Target, a HEPN domain-containing protein from Spirosomataceae: MLIAVEGWNSAANRLYYASFYMVVALMAQEGIKISSHSGAKQMLGQHYVNTGRLDSWVSKVYGRLFNARQDGDYGDFEQFEAQEILPLLEQTEQFIAAVRQLLPE

Starting binder, a nanobody: QVQLVESGGGSVQAGGSLRLSCAASGRTSSIKAMAWFRQAPGKERENVAVIKWRSGSTYYAESVKGRFTISRDNAKNTVYLQMNSLKPEDTAVYYCAADPDDDDDPTNWLAYQYWGQGTQVTVSS

Structure prediction before any mutation:
């Protein structure tokens, strides 16, 4: 991923939405419609992490993305820096890989 | 937010010693664990040592046991890594990391939210 001319807040937002789409797909397998961002976070924990189908770090990474989206989407939030976003990018790649293993081709 | 700044890296001959420092600032009261990780070129990031902030419990990678010591100074919000009997295999960028939620495997880099920019350690034979 290239972040050369984009703001770090925009990058955080994009990482969240990529991950959110994966969670929506995962919940669709359970027949669960996601109606809110908070609902997505709760259902991921409830159905996959708390049951052991995904490791606990998955919830932690999603929570970081969820919080970064709120900070980036809604004004008054502090600007993210490379030091904050680059580790999160690496962790998001692992998150997506873990969720992808549970989704059909 | 928590900011981490490493220092103390450098070059040393095999058998030598270095001491790394990691100063934490910002909302440091939220920190539950701190750790050192390292990454050599072409390799995955690996845990070196962990210290649980409240209890002081420590964990070490097998490859560094007996040679490295992690310690803390709570008054300064600083963690140290004393590295003795250094080997060329210890050459890597060393990262300080902090975990505000310590329910996970503390040796897994995916558990850690906050990271420093890293400090290079080079051990020549």
């Amino acid at each position: 991923m290239l972040i050369a001319v984009e703001g770090w807040n925009s990058a955080a937002n994009r990482l969240y939405y990529a991950s959110f789409y994966m969670v929506v797909a995962l919940m669709a397998q359970e027949g669960i419609k996601i109606s809110s961002h908070s609902g997505a976070k709760q259902m991921l924990g409830q159905h996959y992490v708390n049951t052991g189908r995904l490791d606990s770090w998955v919830s932690k990474v999603y929570g970081r993305l969820f919080n970064a989206r709120q900070d980036g989407d809604y004004g008054d939030f502090e600007q993210f820096e490379a030091q904050e976003i680059l580790p999160l990018l690496e962790q998001t790649e692992q998150f997506i890989a873990a969720v992808r293993q549970l989704l059909p081709e | 937010q928590v900011q981490l700044v490493e220092s103390g890296g450098g070059s040393v001959q095999a058998g030598g010693s270095l001491r790394l420092s990691c100063a934490a600032s910002g909302r440091t009261s939220s920190i539950k664990a701190m750790a050192w990780f390292r990454q050599a070129p072409g390799k995955e990031r690996e845990n070196v040592a962990v210290i649980k902030w409240r209890s002081g419990s420590t964990y070490y990678a097998e490859s560094v046991k007996g040679r490295f010591t992690i310690s803390r100074d709570n008054a300064k919000n600083t963690v140290y890594l004393q590295m003795n009997s250094l080997k060329p295999e210890d050459t890597a960028v060393y990262y300080c990391a902090a975990d505000p939620d310590d329910d996970d495997d503390p040796t897994n880099w995916l558990a850690y939210q906050y990271w420093g920019q890293g400090t290079q350690v080079t051990v020549s034979s």

The site is a helical surface of the target. Ser56, Trp57, Lys60, Val61 and Arg64 form one stretch, and Gln83, Glu84, Pro87, Glu90, Gln91 and Gln94 another. The nanobody meets them with its CDR3 loop and a few framework residues. Numbering runs sequentially along each chain, not by an antibody scheme.

Every structure and binding outcome here is computed, not measured. Each step changes the template, meaning the best binder so far, and is compared with it.

## Step 1: Asp104 and Tyr112

Do p.Asp104Phe and p.Tyr112Ser reduce the binder's affinity?

Result: Yes, predicted affinity falls sharply. In the template's CDR3, Asp104 hydrogen-bonds to the target's Ser56 and forms a salt bridge with Lys60, while Tyr112's backbone bonds to Gln91. The variant has no reliable placement on the target, and either change could be responsible.

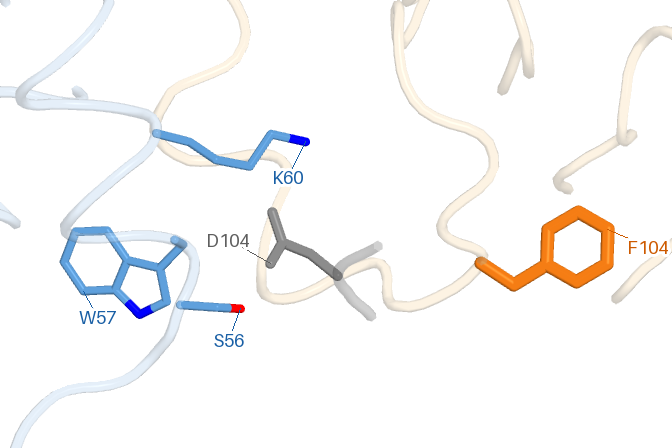
p.Asp104Phe overlaid on the template's pose near Ser56, Trp57 and Lys60, with the old side chain gray, the new one orange and target residues blue. In every panel, a dashed line is a polar contact in that particular model; some don't hold up in repeat predictions, and the text doesn't count them.

## Step 2: Leu110

Would p.Leu110Trp help or hurt the interaction?

Result: Hurt, and badly, in the prediction. Leu110 in CDR3 rests against the target's Trp57, Gln91 and Gln94, and its backbone bonds to Arg64, linking both stretches. With tryptophan, no convincing complex forms. The spot may be closely fitted to leucine's shape.

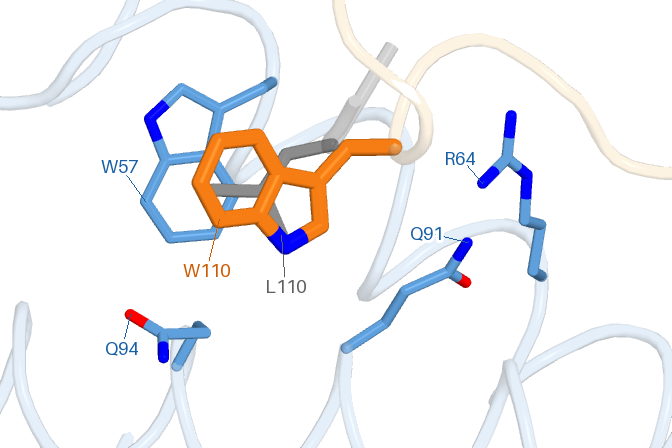
p.Leu110Trp beside the target's Trp57, Arg64, Gln91 and Gln94.

## Step 3: Trp109

What consequence does p.Trp109Phe have for binding?

Result: Predicted binding becomes weaker. Trp109 in CDR3 lies against the target's Glu90, Gln91 and Gln94. Phenylalanine keeps the backbone bond to Gln91 but trades Gln94 for Pro87, and the binder's Trp115 loses its backbone bond to Gln83. New loop contacts with the target's Trp57 and Lys60 do not compensate. Tryptophan's broader ring probably covers this patch better.

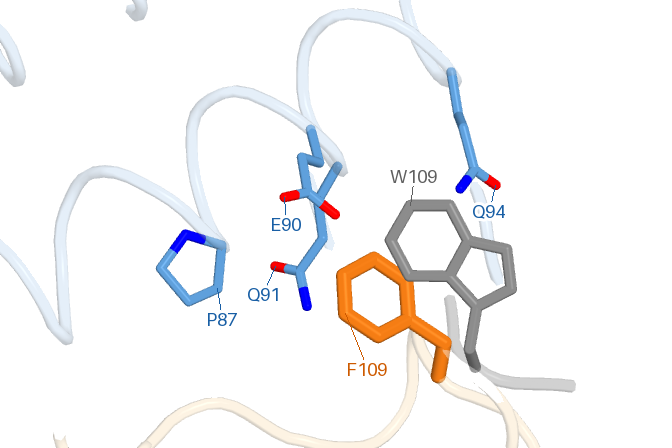
p.Trp109Phe with the target's Pro87, Glu90, Gln91 and Gln94.

## Step 4: Asp101 and Asp104

Is the variant with p.Asp101Val and p.Asp104Phe better, worse or tied?

Result: Far worse, as computed. Both CDR3 aspartates touch the target's positively charged Lys60, and their greasy replacements leave the binder without a dependable pose. This is the second losing pair with Phe104, though neither isolates it.

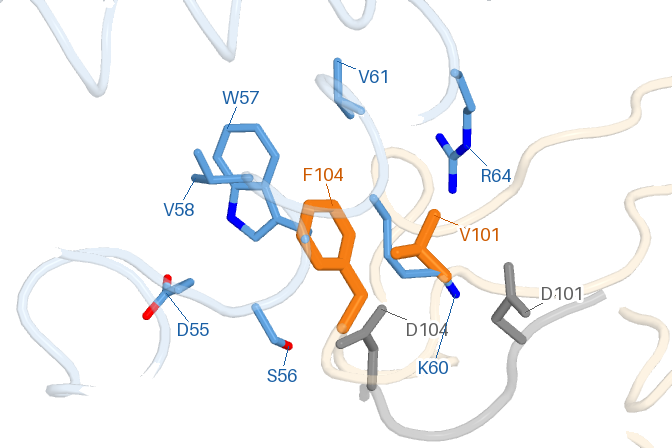
p.Asp101Val and p.Asp104Phe overlaid on the template's pose, near the target's Ser56, Trp57, Lys60 and Arg64.

## Step 5: Trp109 and Leu110

What are p.Trp109Leu and p.Leu110Gln likely to do to binding?

Result: Likely diminish it greatly. These neighbours together cover the target's Trp57, Glu90, Gln91 and Gln94. One loses its ring and the other turns polar, plausibly eroding that packing, and the binder's position becomes uncertain.

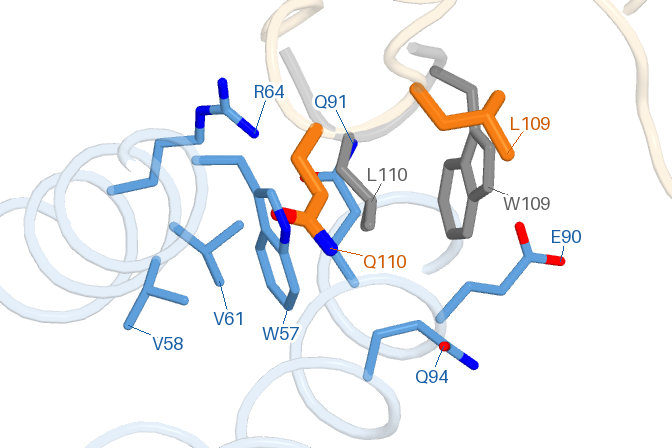
p.Trp109Leu and p.Leu110Gln overlaid on the template's pose, near the target's Trp57, Glu90, Gln91 and Gln94.

## Step 6: Asp104

Does p.Asp104Ser weaken or strengthen the association?

Result: It strengthens the modelled association. Serine gives up the hydrogen bond to the target's Ser56 and the salt bridge with Lys60, and only grazes those two and Trp57. The contacts do not explain the gain. Perhaps a small, polar, neutral residue eases repulsion in this aspartate-rich loop. Ser104 joins the template.

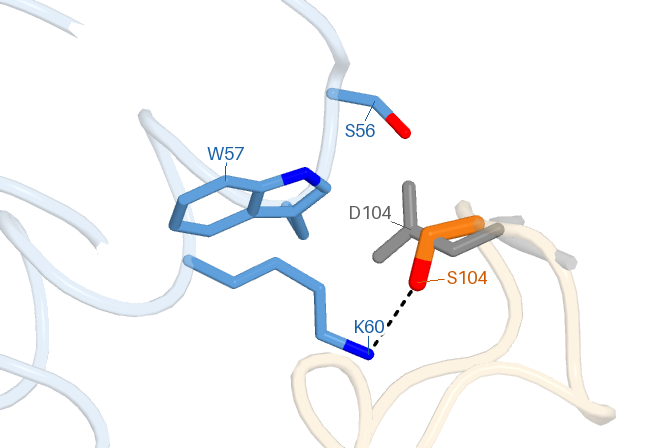
p.Asp104Ser beside the target's Ser56, Trp57 and Lys60.

## Step 7: Asp101

Does p.Asp101Asn reduce affinity?

Result: Yes, predicted affinity decreases. Asp101 sits against the target's Lys60, whereas asparagine hardly reaches it. The two are nearly the same size, so a negative charge on this short side chain probably matters.

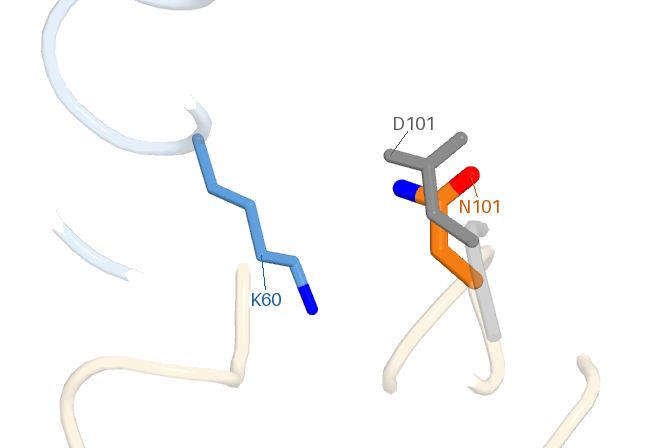
p.Asp101Asn next to the target's Lys60.

## Step 8: Asp101 and Gln113

Would p.Asp101Glu with p.Gln113Leu help or hurt?

Result: Hurt, by a wide computed margin. Glutamate keeps the charge facing the target's Lys60 but adds length, while leucine replaces a polar CDR3 residue lying against Arg64. No trustworthy pose emerges, and the two effects cannot be separated.

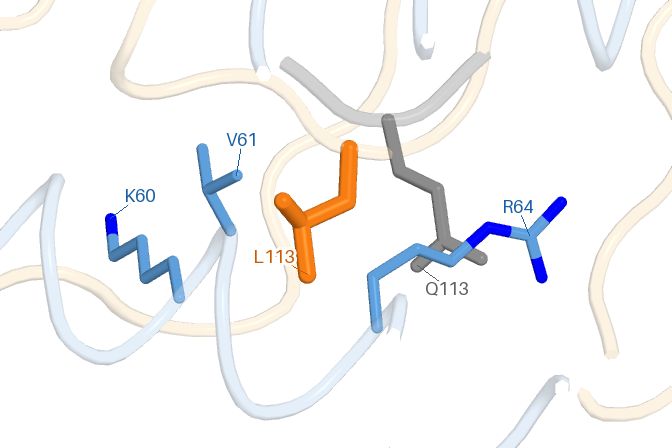
p.Gln113Leu near the target's Lys60, Val61 and Arg64.

## Step 9: Asp101 and Trp109

What follows for binding from p.Asp101Tyr and p.Trp109Lys?

Result: Modelled binding becomes much weaker. The pair removes both the acid beside the target's Lys60 and the ring over Glu90, Gln91 and Gln94. Lysine could in principle pair with Glu90, but the variant finds no clear docking position.

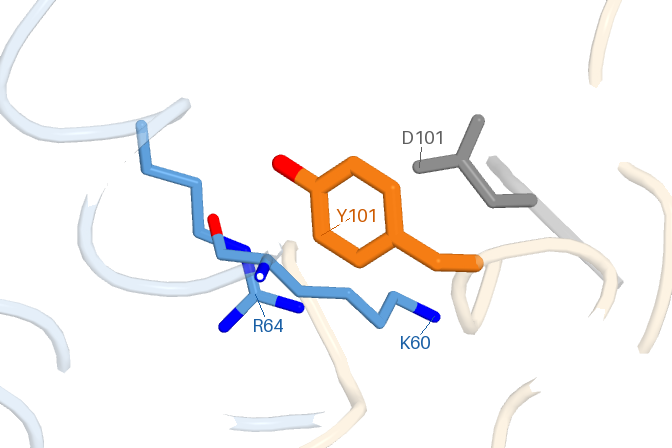
p.Asp101Tyr overlaid on the template's pose, near the target's Lys60 and Arg64.

## Step 10: Leu110 and Gln113

Better, worse or a tie for p.Leu110His with p.Gln113Glu?

Result: Predicted to be far worse. Glutamate might seem a natural partner for the target's Arg64, which Gln113 touches, but histidine also puts a polar ring where leucine meets Trp57. The complex is too uncertain to show what either does.

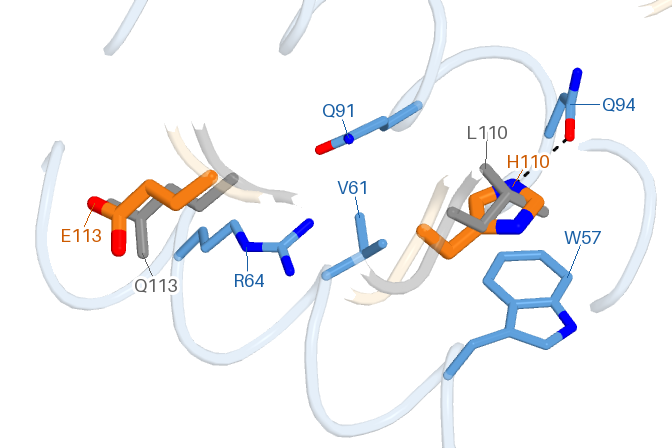
p.Leu110His and p.Gln113Glu among the target's Trp57, Val61, Arg64, Gln91 and Gln94.

## Step 11: Ala111

What is p.Ala111Phe likely to do to binding?

Result: Likely diminish it severely. Ala111 in CDR3 bonds through its backbone to the target's Lys60 and Arg64. With phenylalanine added to this template, no credible pose appears, so there are no new contacts to explain the drop.

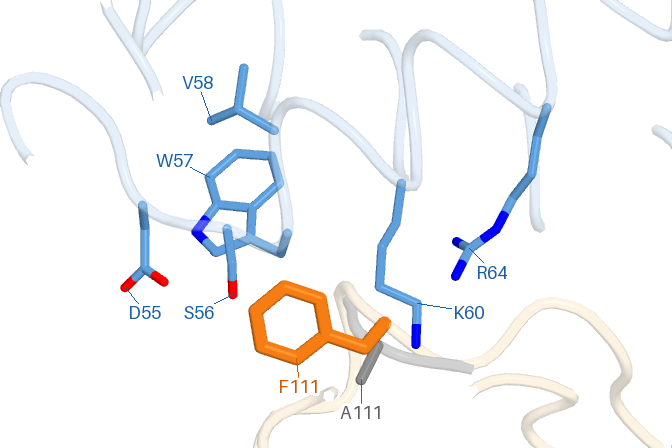
p.Ala111Phe overlaid on the template's pose, near the target's Ser56, Trp57, Lys60 and Arg64.

## Step 12: Leu110

Does p.Leu110Met weaken or strengthen the association?

Result: It greatly weakens the predicted association. Methionine keeps leucine's contacts with the target's Trp57, Arg64, Gln91 and Gln94, although the binder's Trp109 loses touch with Gln94. That seems little for so large a fall. A flexible, unbranched chain may fit less snugly than leucine.

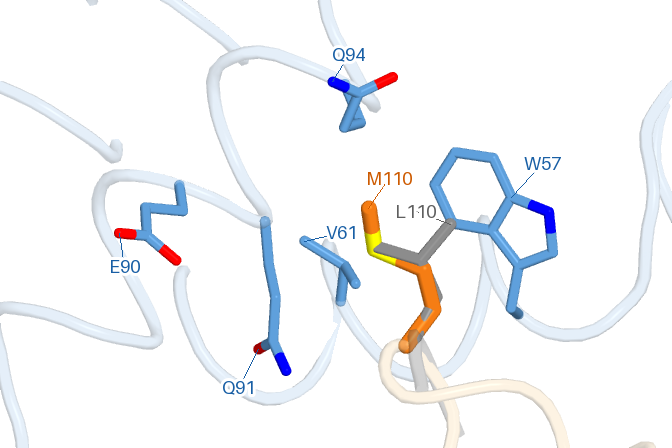
p.Leu110Met with the target's Trp57, Val61, Glu90, Gln91 and Gln94.

## Step 13: Trp53

Does p.Trp53Ile lower affinity?

Result: No, computed affinity stays about the same. Neither residue at this CDR2 position makes lasting contact with the target. The template keeps Trp53.

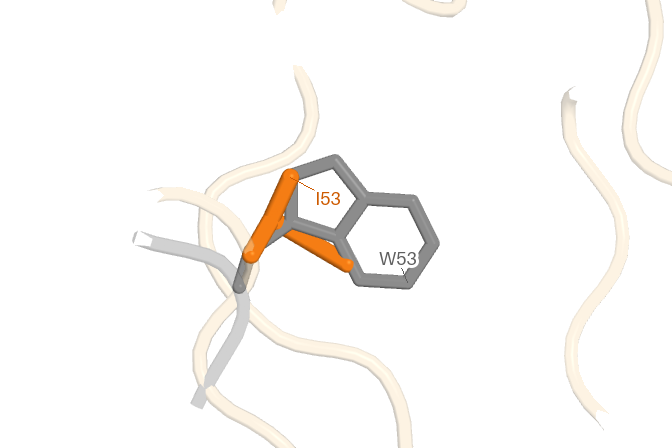
p.Trp53Ile, with no target residue close enough to draw.

## Step 14: Ser104 and Trp109

Would p.Ser104Pro and p.Trp109Asp help or hurt?

Result: They are predicted to hurt a great deal. Proline constrains the backbone where serine brushes the target's Ser56, Trp57 and Lys60. Aspartate swaps the ring for a negative charge near the target's Glu90. Either could explain why the binder no longer settles into place.

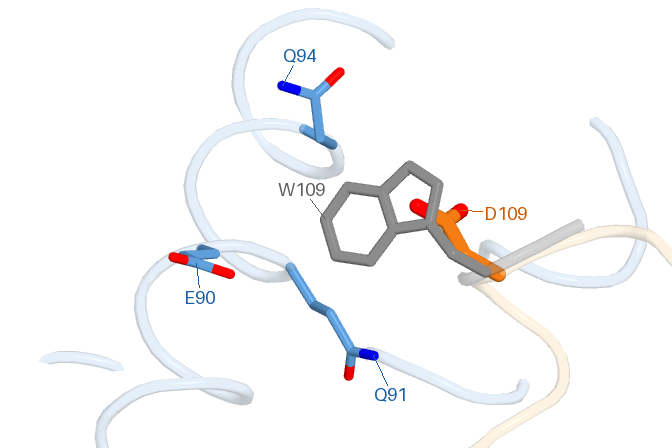
p.Trp109Asp overlaid on the template's pose, near the target's Glu90, Gln91 and Gln94.

## Step 15: Leu110

How does p.Leu110Phe affect binding?

Result: Expected binding becomes far weaker. Phenylalanine is hydrophobic too, yet yields no reliable pose to replace leucine's fit against the target's Trp57, Gln91 and Gln94. As with methionine, being greasy appears not to be enough.

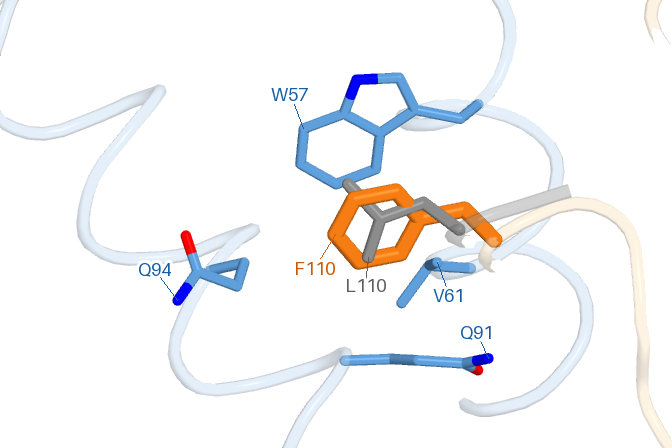
p.Leu110Phe near the target's Trp57, Val61, Gln91 and Gln94.

## Step 16: Ser30 and Ala111

Is p.Ser30Arg with p.Ala111Phe better, worse or a tie?

Result: Better, in the prediction. Phe111 gives up alanine's backbone bond to the target's Lys60, keeps the one to Arg64, and lays its ring against Ser56, Trp57 and Lys60. Position 30, in CDR1, has no consistent target contact before or after. Since Phe111 alone fares far worse in step 11, its packing cannot take sole credit, and the contacts do not reveal what Arg30 adds. Both changes join the template.

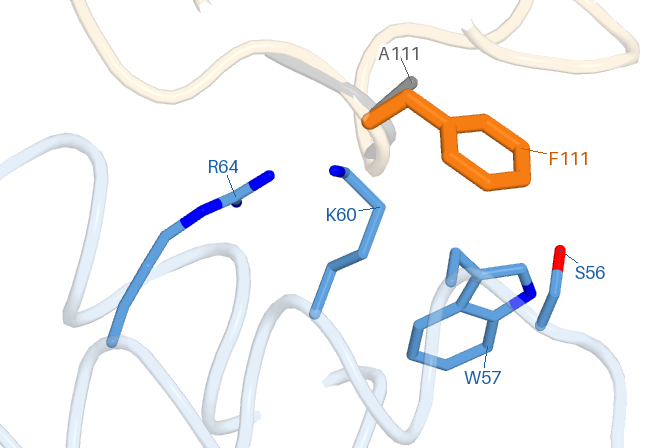
p.Ala111Phe with the target's Ser56, Trp57, Lys60 and Arg64.

## What the target wants

The best design overall carries p.Ser30Arg, p.Asp104Ser and p.Ala111Phe. Its predicted binding is far better than the start's, with moderate confidence in the interface.

Final sequence: QVQLVESGGGSVQAGGSLRLSCAASGRTSRIKAMAWFRQAPGKERENVAVIKWRSGSTYYAESVKGRFTISRDNAKNTVYLQMNSLKPEDTAVYYCAADPDDDSDPTNWLFYQYWGQGTQVTVSS

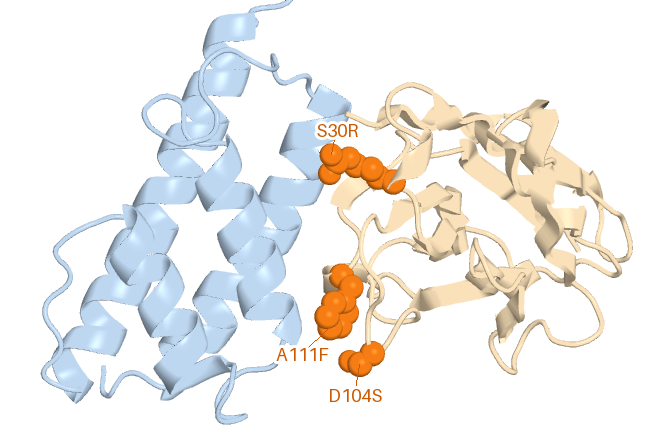
The final complex, target pale blue and binder pale orange, with side chains that differ from the start as orange spheres.

The predictions favor a CDR3 core of Trp109, whose broad ring covers the target's Glu90, Gln91 and Gln94, and Leu110, whose branched chain meets Trp57. They favor short acids near the target's Lys60, which forms salt bridges with the binder's Asp101 and Asp103 in the final complex, but a small, neutral serine at 104. An aromatic ring at 111 is favored only in company with Arg30.

Around this core, the binder's Tyr112 bonds through its backbone to the target's Gln91, and Gln113 rests on Arg64. In the framework, Arg45 pairs with the target's Glu90, Leu4 and Trp115 make backbone bonds to Gln83, and Trp115 lies against Pro87, though none of these three is varied.

The predictions argue against shrinking Trp109, neutralizing Asp101 and, above all, replacing Leu110, even with another hydrophobic residue.